Biochemist: What surface does the binder cover on our target, archease from Thermodesulfovibrio thiophilus?

The target sequence is: MSYQVIDVLGDVGLRAEGRSCEECFINAGLGLYSLITDLNLIEQKETKEFELSTETLEDLLVSFLNELIFIFDTSGFIGNSIEVDIENNIIKVKIHGEVFDPKKHERRLLVKAATYHNLVVKQKNNHWIAEIIFDI

The starting minibinder, 83 residues long, is: SERENLKRALKQGQLIAKRIRAIIDAMEDPEAKAKAEEYYNKGMELLGQVEALLAKKDPKYYAEIDAKRKEALDNFKEVIPLR

In silico complex, binder last:
Amino acid sequence: MSYQVIDVLGDVGLRAEGRSCEECFINAGLGLYSLITDLNLIEQKETKEFELSTETLEDLLVSFLNELIFIFDTSGFIGNSIEVDIENNIIKVKIHGEVFDPKKHERRLLVKAATYHNLVVKQKNNHWIAEIIFDI
Amino acid sequence: SERENLKRALKQGQLIAKRIRAIIDAMEDPEAKAKAEEYYNKGMELLGQVEALLAKKDPKYYAEIDAKRKEALDNFKEVIPLR
């Protein structure tokens, strides 16, 4: 019920849902991480944190996912639990996980960037939906 | 609009470039640093081309803009393992 993978002509997308904007962003982040590896094998040994601010929720989602990708690219850190607080287009994130270990973890996809192509961030009542396509 | 989305994507590429510049500035191995500078300079050249093509306000360039944006990102990311 949290996220599902969408295959788009040589690219990969996600549809994430939540009862709040924060839950929807959490599920988008976990969906991204699930494209990279099997999250069941991740242990919560460390926590990484960051904060971002943008002008729109669409920019906030793209920047949030791109920061997750950048953290993975530079340190190998990946999580299976994410905490998100969003207020006034500021996102505060905590990621619980560990540094990817090729002896322990399977590398699935190389995810290069979150994109604006067919980007959706919308709310209907207590239901939030995000759809995003990644460069791979 | 597609043009606005491409402009937003250019901004994302520029933010990555700034972080890559900081990585290169912190490097101490001259040979690795020189190689990283080559990747950075190519990425910046491509972003400059994206900006110039966006300024034409002509949708016939949008596929080329997106391809150049992706290539710029590929070049910037080549810096990371050289650290």
């Amino acid at each position: 019920m949290s996220y599902q993978v969408i295959d788009v002509l040589g690219d990969v997308g996600l549809r994430a849902e939540g009862r709040s904007c924060e839950e929807c962003f959490i599920n988008a982040g976990l969906g991204l991480y699930s494209l990279i590896t099997d999250l069941n094998l991740i242990e919560q040994k460390e926590t990484k944190e960051f904060e971002l601010s943008t002008e729109t929720l669409e920019d906030l989602l793209v920047s949030f996912l791109n920061e997750l990708i950048f953290i993975f690219d530079t340190s190998g850190f990946i999580g299976n639990s994410i905490e998100v607080d969003i207020e006034n287009n500021i996102i505060k994130v905590k990621i619980h996980g560990e540094v990817f270990d090729p002896k322990k973890h399977e590398r699935r996809l190389l995810v290069k960037a979150a994109t604006y192509h067919n980007l959706v961030v919308k709310q209907k009542n207590n239901h939030w939906i995000a759809e995003i396509i990644f460069d791979i | 609009s597609e043009r606005e989305n491409l402009k937003r994507a250019l901004k994302q590429g520029q933010l990555i470039a700034k972080r890559i510049r900081a990585i290169i500035d912190a490097m101490e191995d001259p040979e690795a640093k020189a190689k990283a500078e080559e990747y950075y300079n190519k990425g910046m050249e491509l972003l400059g081309q994206v900006e110039a093509l966006l300024a034409k306000k002509d949708p016939k360039y949008y596929a080329e803009i997106d391809a150049k944006r992706k290539e710029a990102l590929d070049n910037f990311k080549e810096v990371i393992p050289l650290r």

Structural biologist: It covers a largely acidic target helix carrying D59, E67, F70 and D73, along with nearby K112, Y116 and D135. The binder meets this surface mainly through helices 1 and 3. Every structure and outcome we discuss is computed, not measured.

Biochemist: The first candidate combines Q12->R and R19->L in binder helix 1. How does it fare?

Structural biologist: It underperforms the start in silico by a wide margin. Originally, Q12 rests against target V62 and Y116 and hydrogen-bonds to S63 and N66, while R19 forms a salt bridge with target E67 and lies against F70. The variant has no reliable placement, and this pair alone cannot tell us which mutation is responsible.

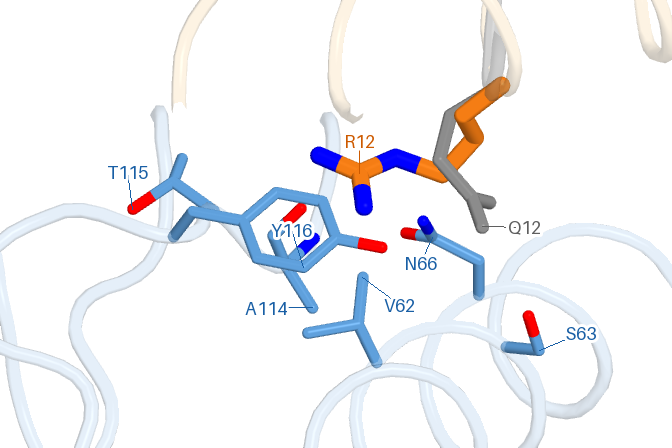
Q12->R laid onto the earlier pose, with the old side chain gray, the new one orange, and target residues including V62, S63, N66 and Y116 blue. Throughout, dashed lines are the polar contacts of just the one model drawn; the text counts only contacts that most of the models share.

Biochemist: What about Q12->R by itself?

Structural biologist: That too is a far poorer predicted binder than the start, with no dependable pose. Glutamine's neutral amide can both donate and accept hydrogen bonds. The longer, charged arginine probably cannot reproduce its fit beside target S63 and N66.

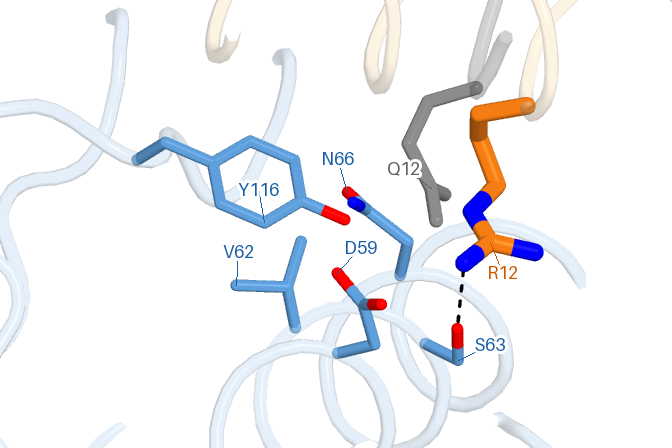
Q12->R with target D59, V62, S63, N66 and Y116.

Biochemist: And R8->T, one helical turn earlier?

Structural biologist: Predicted affinity decreases sharply, so the start remains the running best. Binder R8 pairs with target D59 and leans on Y116. The variant's position is uncertain, but threonine is short and uncharged, so it presumably cannot replace that salt bridge.

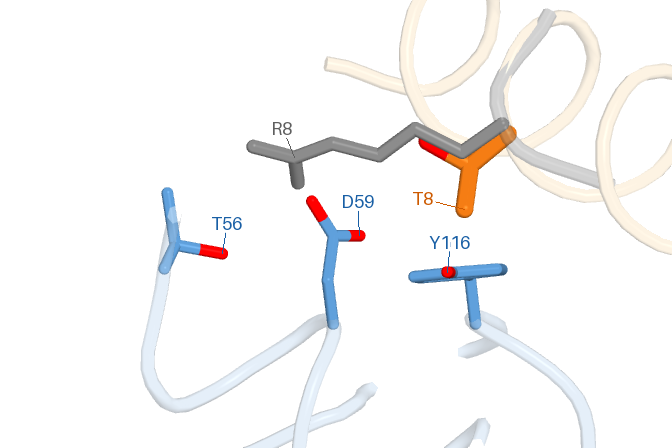
R8->T laid onto the earlier pose, beside target T56, D59 and Y116.

Biochemist: What does N41->A do in binder helix 2?

Structural biologist: It outperforms the start in silico and becomes the running best. Neither side chain keeps a contact with the target, so the interface does not explain the gain. Alanine favors helices more than asparagine does, which may steady the binder's fold.

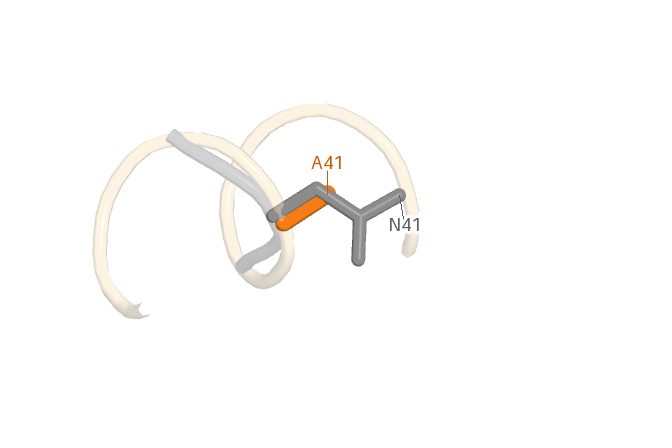
N41->A, with no target residue close enough to show.

Biochemist: Suppose we add E2->I and R19->K, both in helix 1.

Structural biologist: Predicted affinity increases, and both mutations join N41->A in the running best. Binder position 2 makes no lasting target contact before or after. K19 does what arginine does, pairing with target E67 and lying against F70; both offer a positive tip on a hydrocarbon stem. Neither mutation can be credited separately.

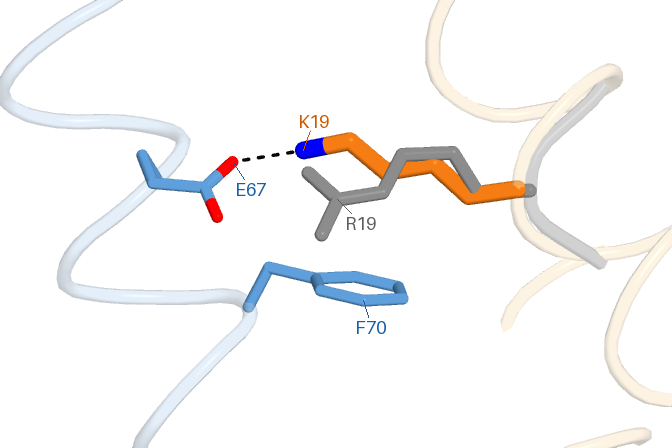
R19->K with target E67 and F70.

Biochemist: In helix 3, how do K70->N and I80->H fare together?

Structural biologist: This candidate is expected to be a much weaker binder than the running best. Beforehand, binder K70 forms a salt bridge with target D135, and binder I80 sits against target D73 and T74. Afterward, no trustworthy arrangement emerges. Losing the charge, replacing a hydrophobic side chain with a polar ring, or both could be responsible.

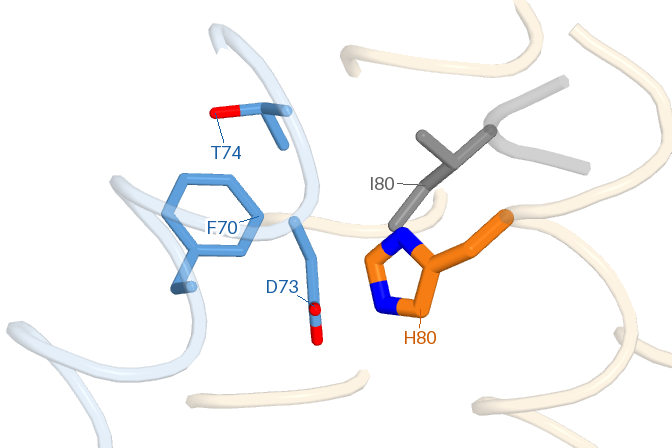
I80->H with target F70, D73 and T74.

Biochemist: What happens with R8->D?

Structural biologist: It underperforms heavily in silico. In the running best, R8 hydrogen-bonds to target T56 as well as engaging D59 and Y116. The variant cannot be placed with confidence, but aspartate would bring a negative charge toward target E58 and D59, probably turning attraction into repulsion.

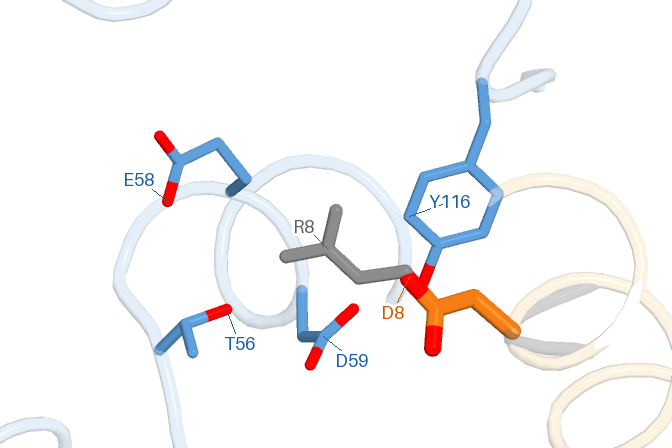
R8->D laid onto the earlier pose, near target T56, E58, D59 and Y116.

Biochemist: And K19->I in the same helix?

Structural biologist: Predicted affinity decreases steeply. Lysine reaches both target E67 and F70, whereas the isoleucine variant finds no convincing pose. Isoleucine could in principle lie against an aromatic ring, but it cannot pair with glutamate, which suggests that the charge matters here.

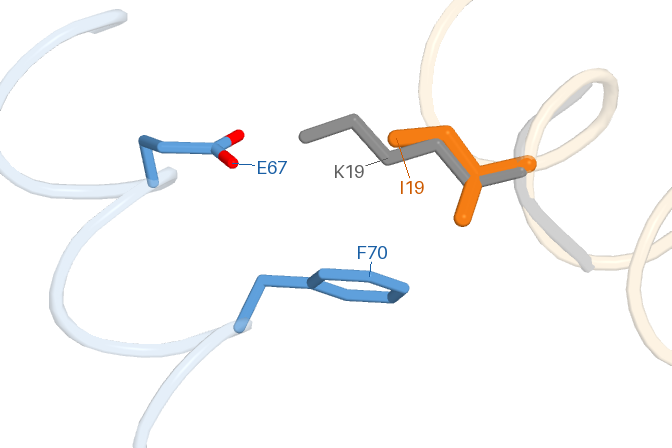
K19->I laid onto the earlier pose, beside target E67 and F70.

Biochemist: How about its neighbor, with I20->V?

Structural biologist: That is a poorer predicted binder, so the running best keeps isoleucine. Binder I20 only grazes target F70, and valine, one carbon smaller, makes no persistent target contact. The missing carbon may cost some packing, either there or within the binder.

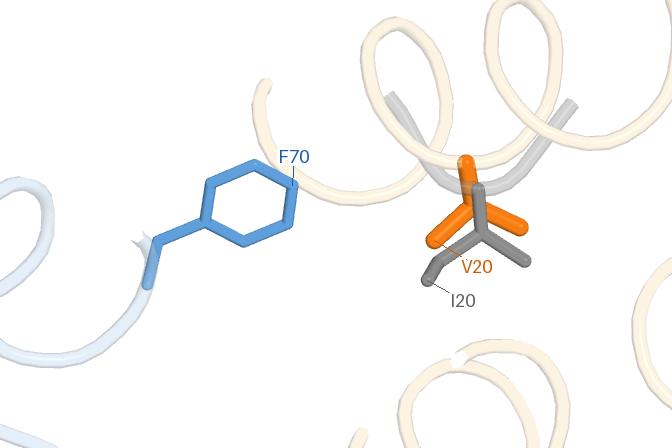
I20->V with target F70.

Biochemist: What does K77->Y do in helix 3?

Structural biologist: A far weaker binder is expected. K77 links two parts of the target, through a salt bridge to D73 and a hydrogen bond to the backbone of K112. With tyrosine, the binding arrangement is unresolved. A bulky neutral ring seems ill suited to a site between a carboxylate and the main chain.

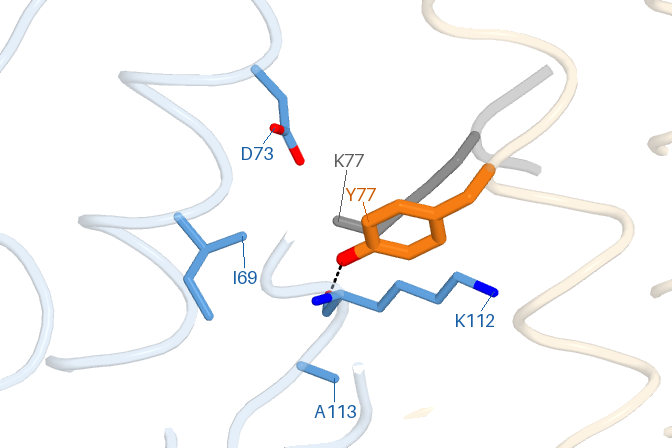
K77->Y with target I69, D73, K112 and A113.

Biochemist: And V50->I in helix 2?

Structural biologist: This candidate is a better predicted binder and becomes the running best. Neither residue holds a contact with the target. Elsewhere, binder R8 gains a salt bridge with target E58 and binder L73 settles against target K112, while binder K70 loses its bridge to target D135. The larger side chain may adjust how the helices pack together, though that is an inference.

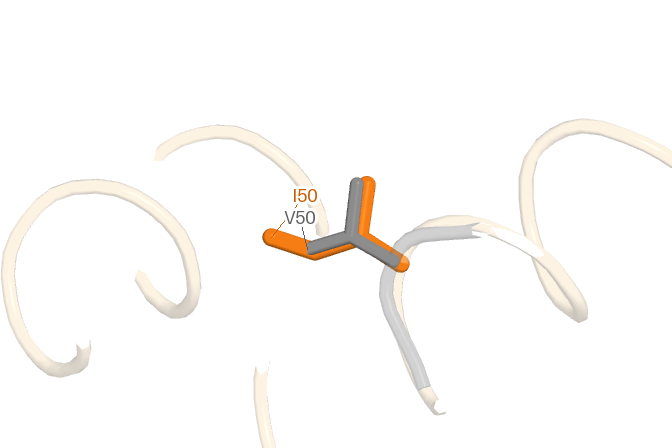
V50->I, with no target residue near enough to draw.

Biochemist: What comes of I16->P in helix 1 together with K77->H in helix 3?

Structural biologist: The pair greatly underperforms the running best in silico. Binder I16 brushes target F70, while proline has no stable contact. H77 hydrogen-bonds to target D73 and touches L110 and K112, replacing lysine's salt bridge and backbone hydrogen bond. Binder K70 gains a bridge to target D11, and binder L73 meets target A113 and D135. In helix 1, however, R8 loses its bridge to target E58 and Q12 its hydrogen bond to target N66. Proline may distort that helix, and histidine is mostly uncharged, but their effects cannot be separated.

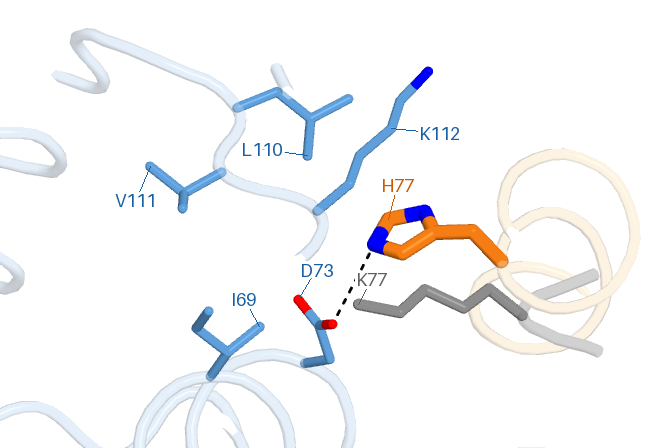
K77->H with target I69, D73, L110, V111 and K112.

Biochemist: How does N5->Y fare, near the beginning of helix 1?

Structural biologist: There is a large decrease in predicted affinity. Binder N5 rests on target Y116, and tyrosine reaches both Y116 and H117. Binder K77 also gains packing against target K112, but R8 loses its bridge to target E58 and Q12 loses a hydrogen bond to target Y116. The bigger ring may disturb neighboring polar contacts that are worth more than the added packing.

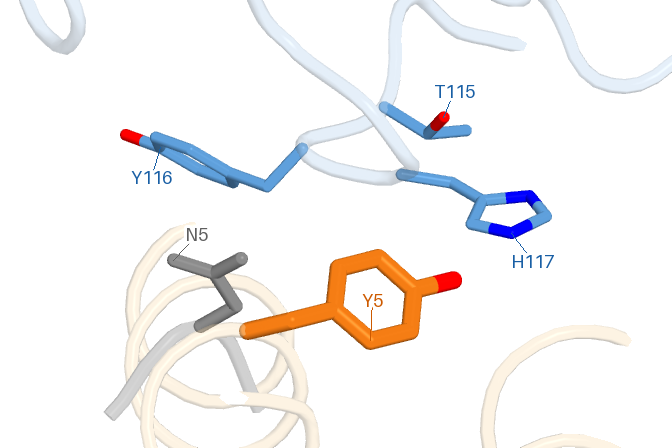
N5->Y with target T115, Y116 and H117.

Biochemist: What about R69->K in helix 3?

Structural biologist: It is a much poorer predicted binder. Both side chains form a salt bridge with target D135, so the local contact does not explain the drop. Binder R8 loses its pairing with target E58, perhaps because the shorter lysine shifts how the whole binder sits.

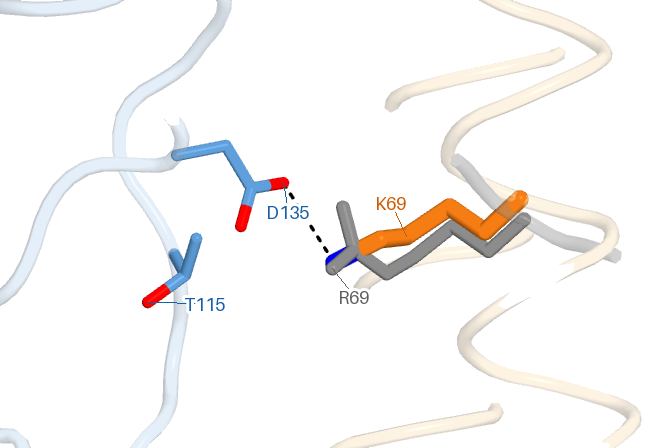
R69->K with target T115 and D135.

Biochemist: Back in helix 1, what does K19->L do?

Structural biologist: In silico it underperforms by a long way. Lysine's contacts with target E67 and F70 give way to an uncertain placement. Leucine suits helices well yet fares like isoleucine, which points to the missing positive charge as the likely cause.

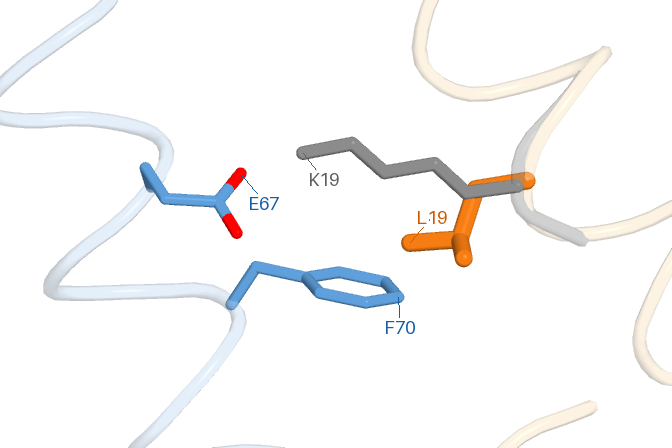
K19->L laid onto the earlier pose, beside target E67 and F70.

Biochemist: And R8->Y?

Structural biologist: That candidate is expected to be a much weaker binder. Tyrosine keeps the packing against target Y116 but gives up the salt bridges to E58 and D59. Binder A9 now touches target Y116 and binder Q12 hydrogen-bonds to target D59, apparently without compensating. Together with threonine and aspartate, this suggests that position 8 needs a long, positive side chain.

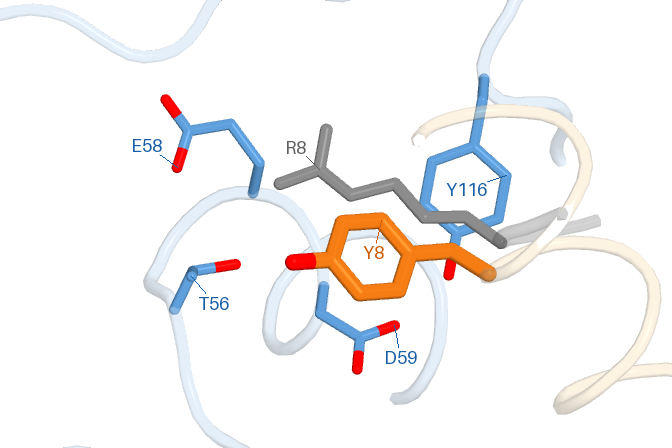
R8->Y with target T56, E58, D59 and Y116.

Biochemist: Which design is best overall?

Structural biologist: The one carrying E2->I, R19->K, N41->A and V50->I. It is a far better predicted binder than the start, and its interface is modelled with confidence.

Its sequence is: SIRENLKRALKQGQLIAKKIRAIIDAMEDPEAKAKAEEYYAKGMELLGQIEALLAKKDPKYYAEIDAKRKEALDNFKEVIPLR

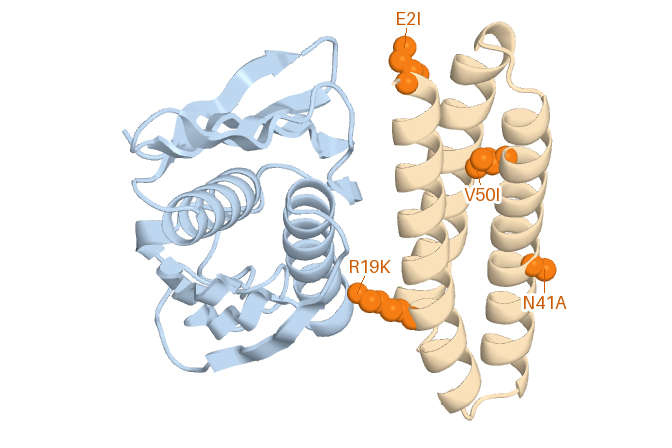
The whole final complex, with the target pale blue, the binder pale orange, and side chains that differ from the start as orange spheres.

Biochemist: So what does this target want from a binder?

Structural biologist: The predictions favor long, positive side chains facing its acidic residues: binder R8 at target E58 and D59, lysine or arginine at 19 across target E67 and F70, R69 at target D135, and K77 between target D73 and the K112 backbone. They also favor amides at two binder positions, Q12 for hydrogen bonds to target S63, N66 and Y116, and the compact N5 against that same tyrosine.

Binder L73 and D74 meet target K112 with packing and a salt bridge respectively, while binder I80 and R83 cover target T74, though none of these is varied alone. Away from the interface, alanine at 41 and isoleucine at 50 are preferred, possibly for supporting the fold.

The predictions argue against removing the positive charge at binder positions 8, 19 or 77, putting bulkier residues at 5 or 12, or trimming I20. Proline within helix 1 is suspect, although it appears only in a pair. Even keeping the charge is no guarantee, since lysine is tolerated in place of arginine at 19 but strongly disfavored at 69.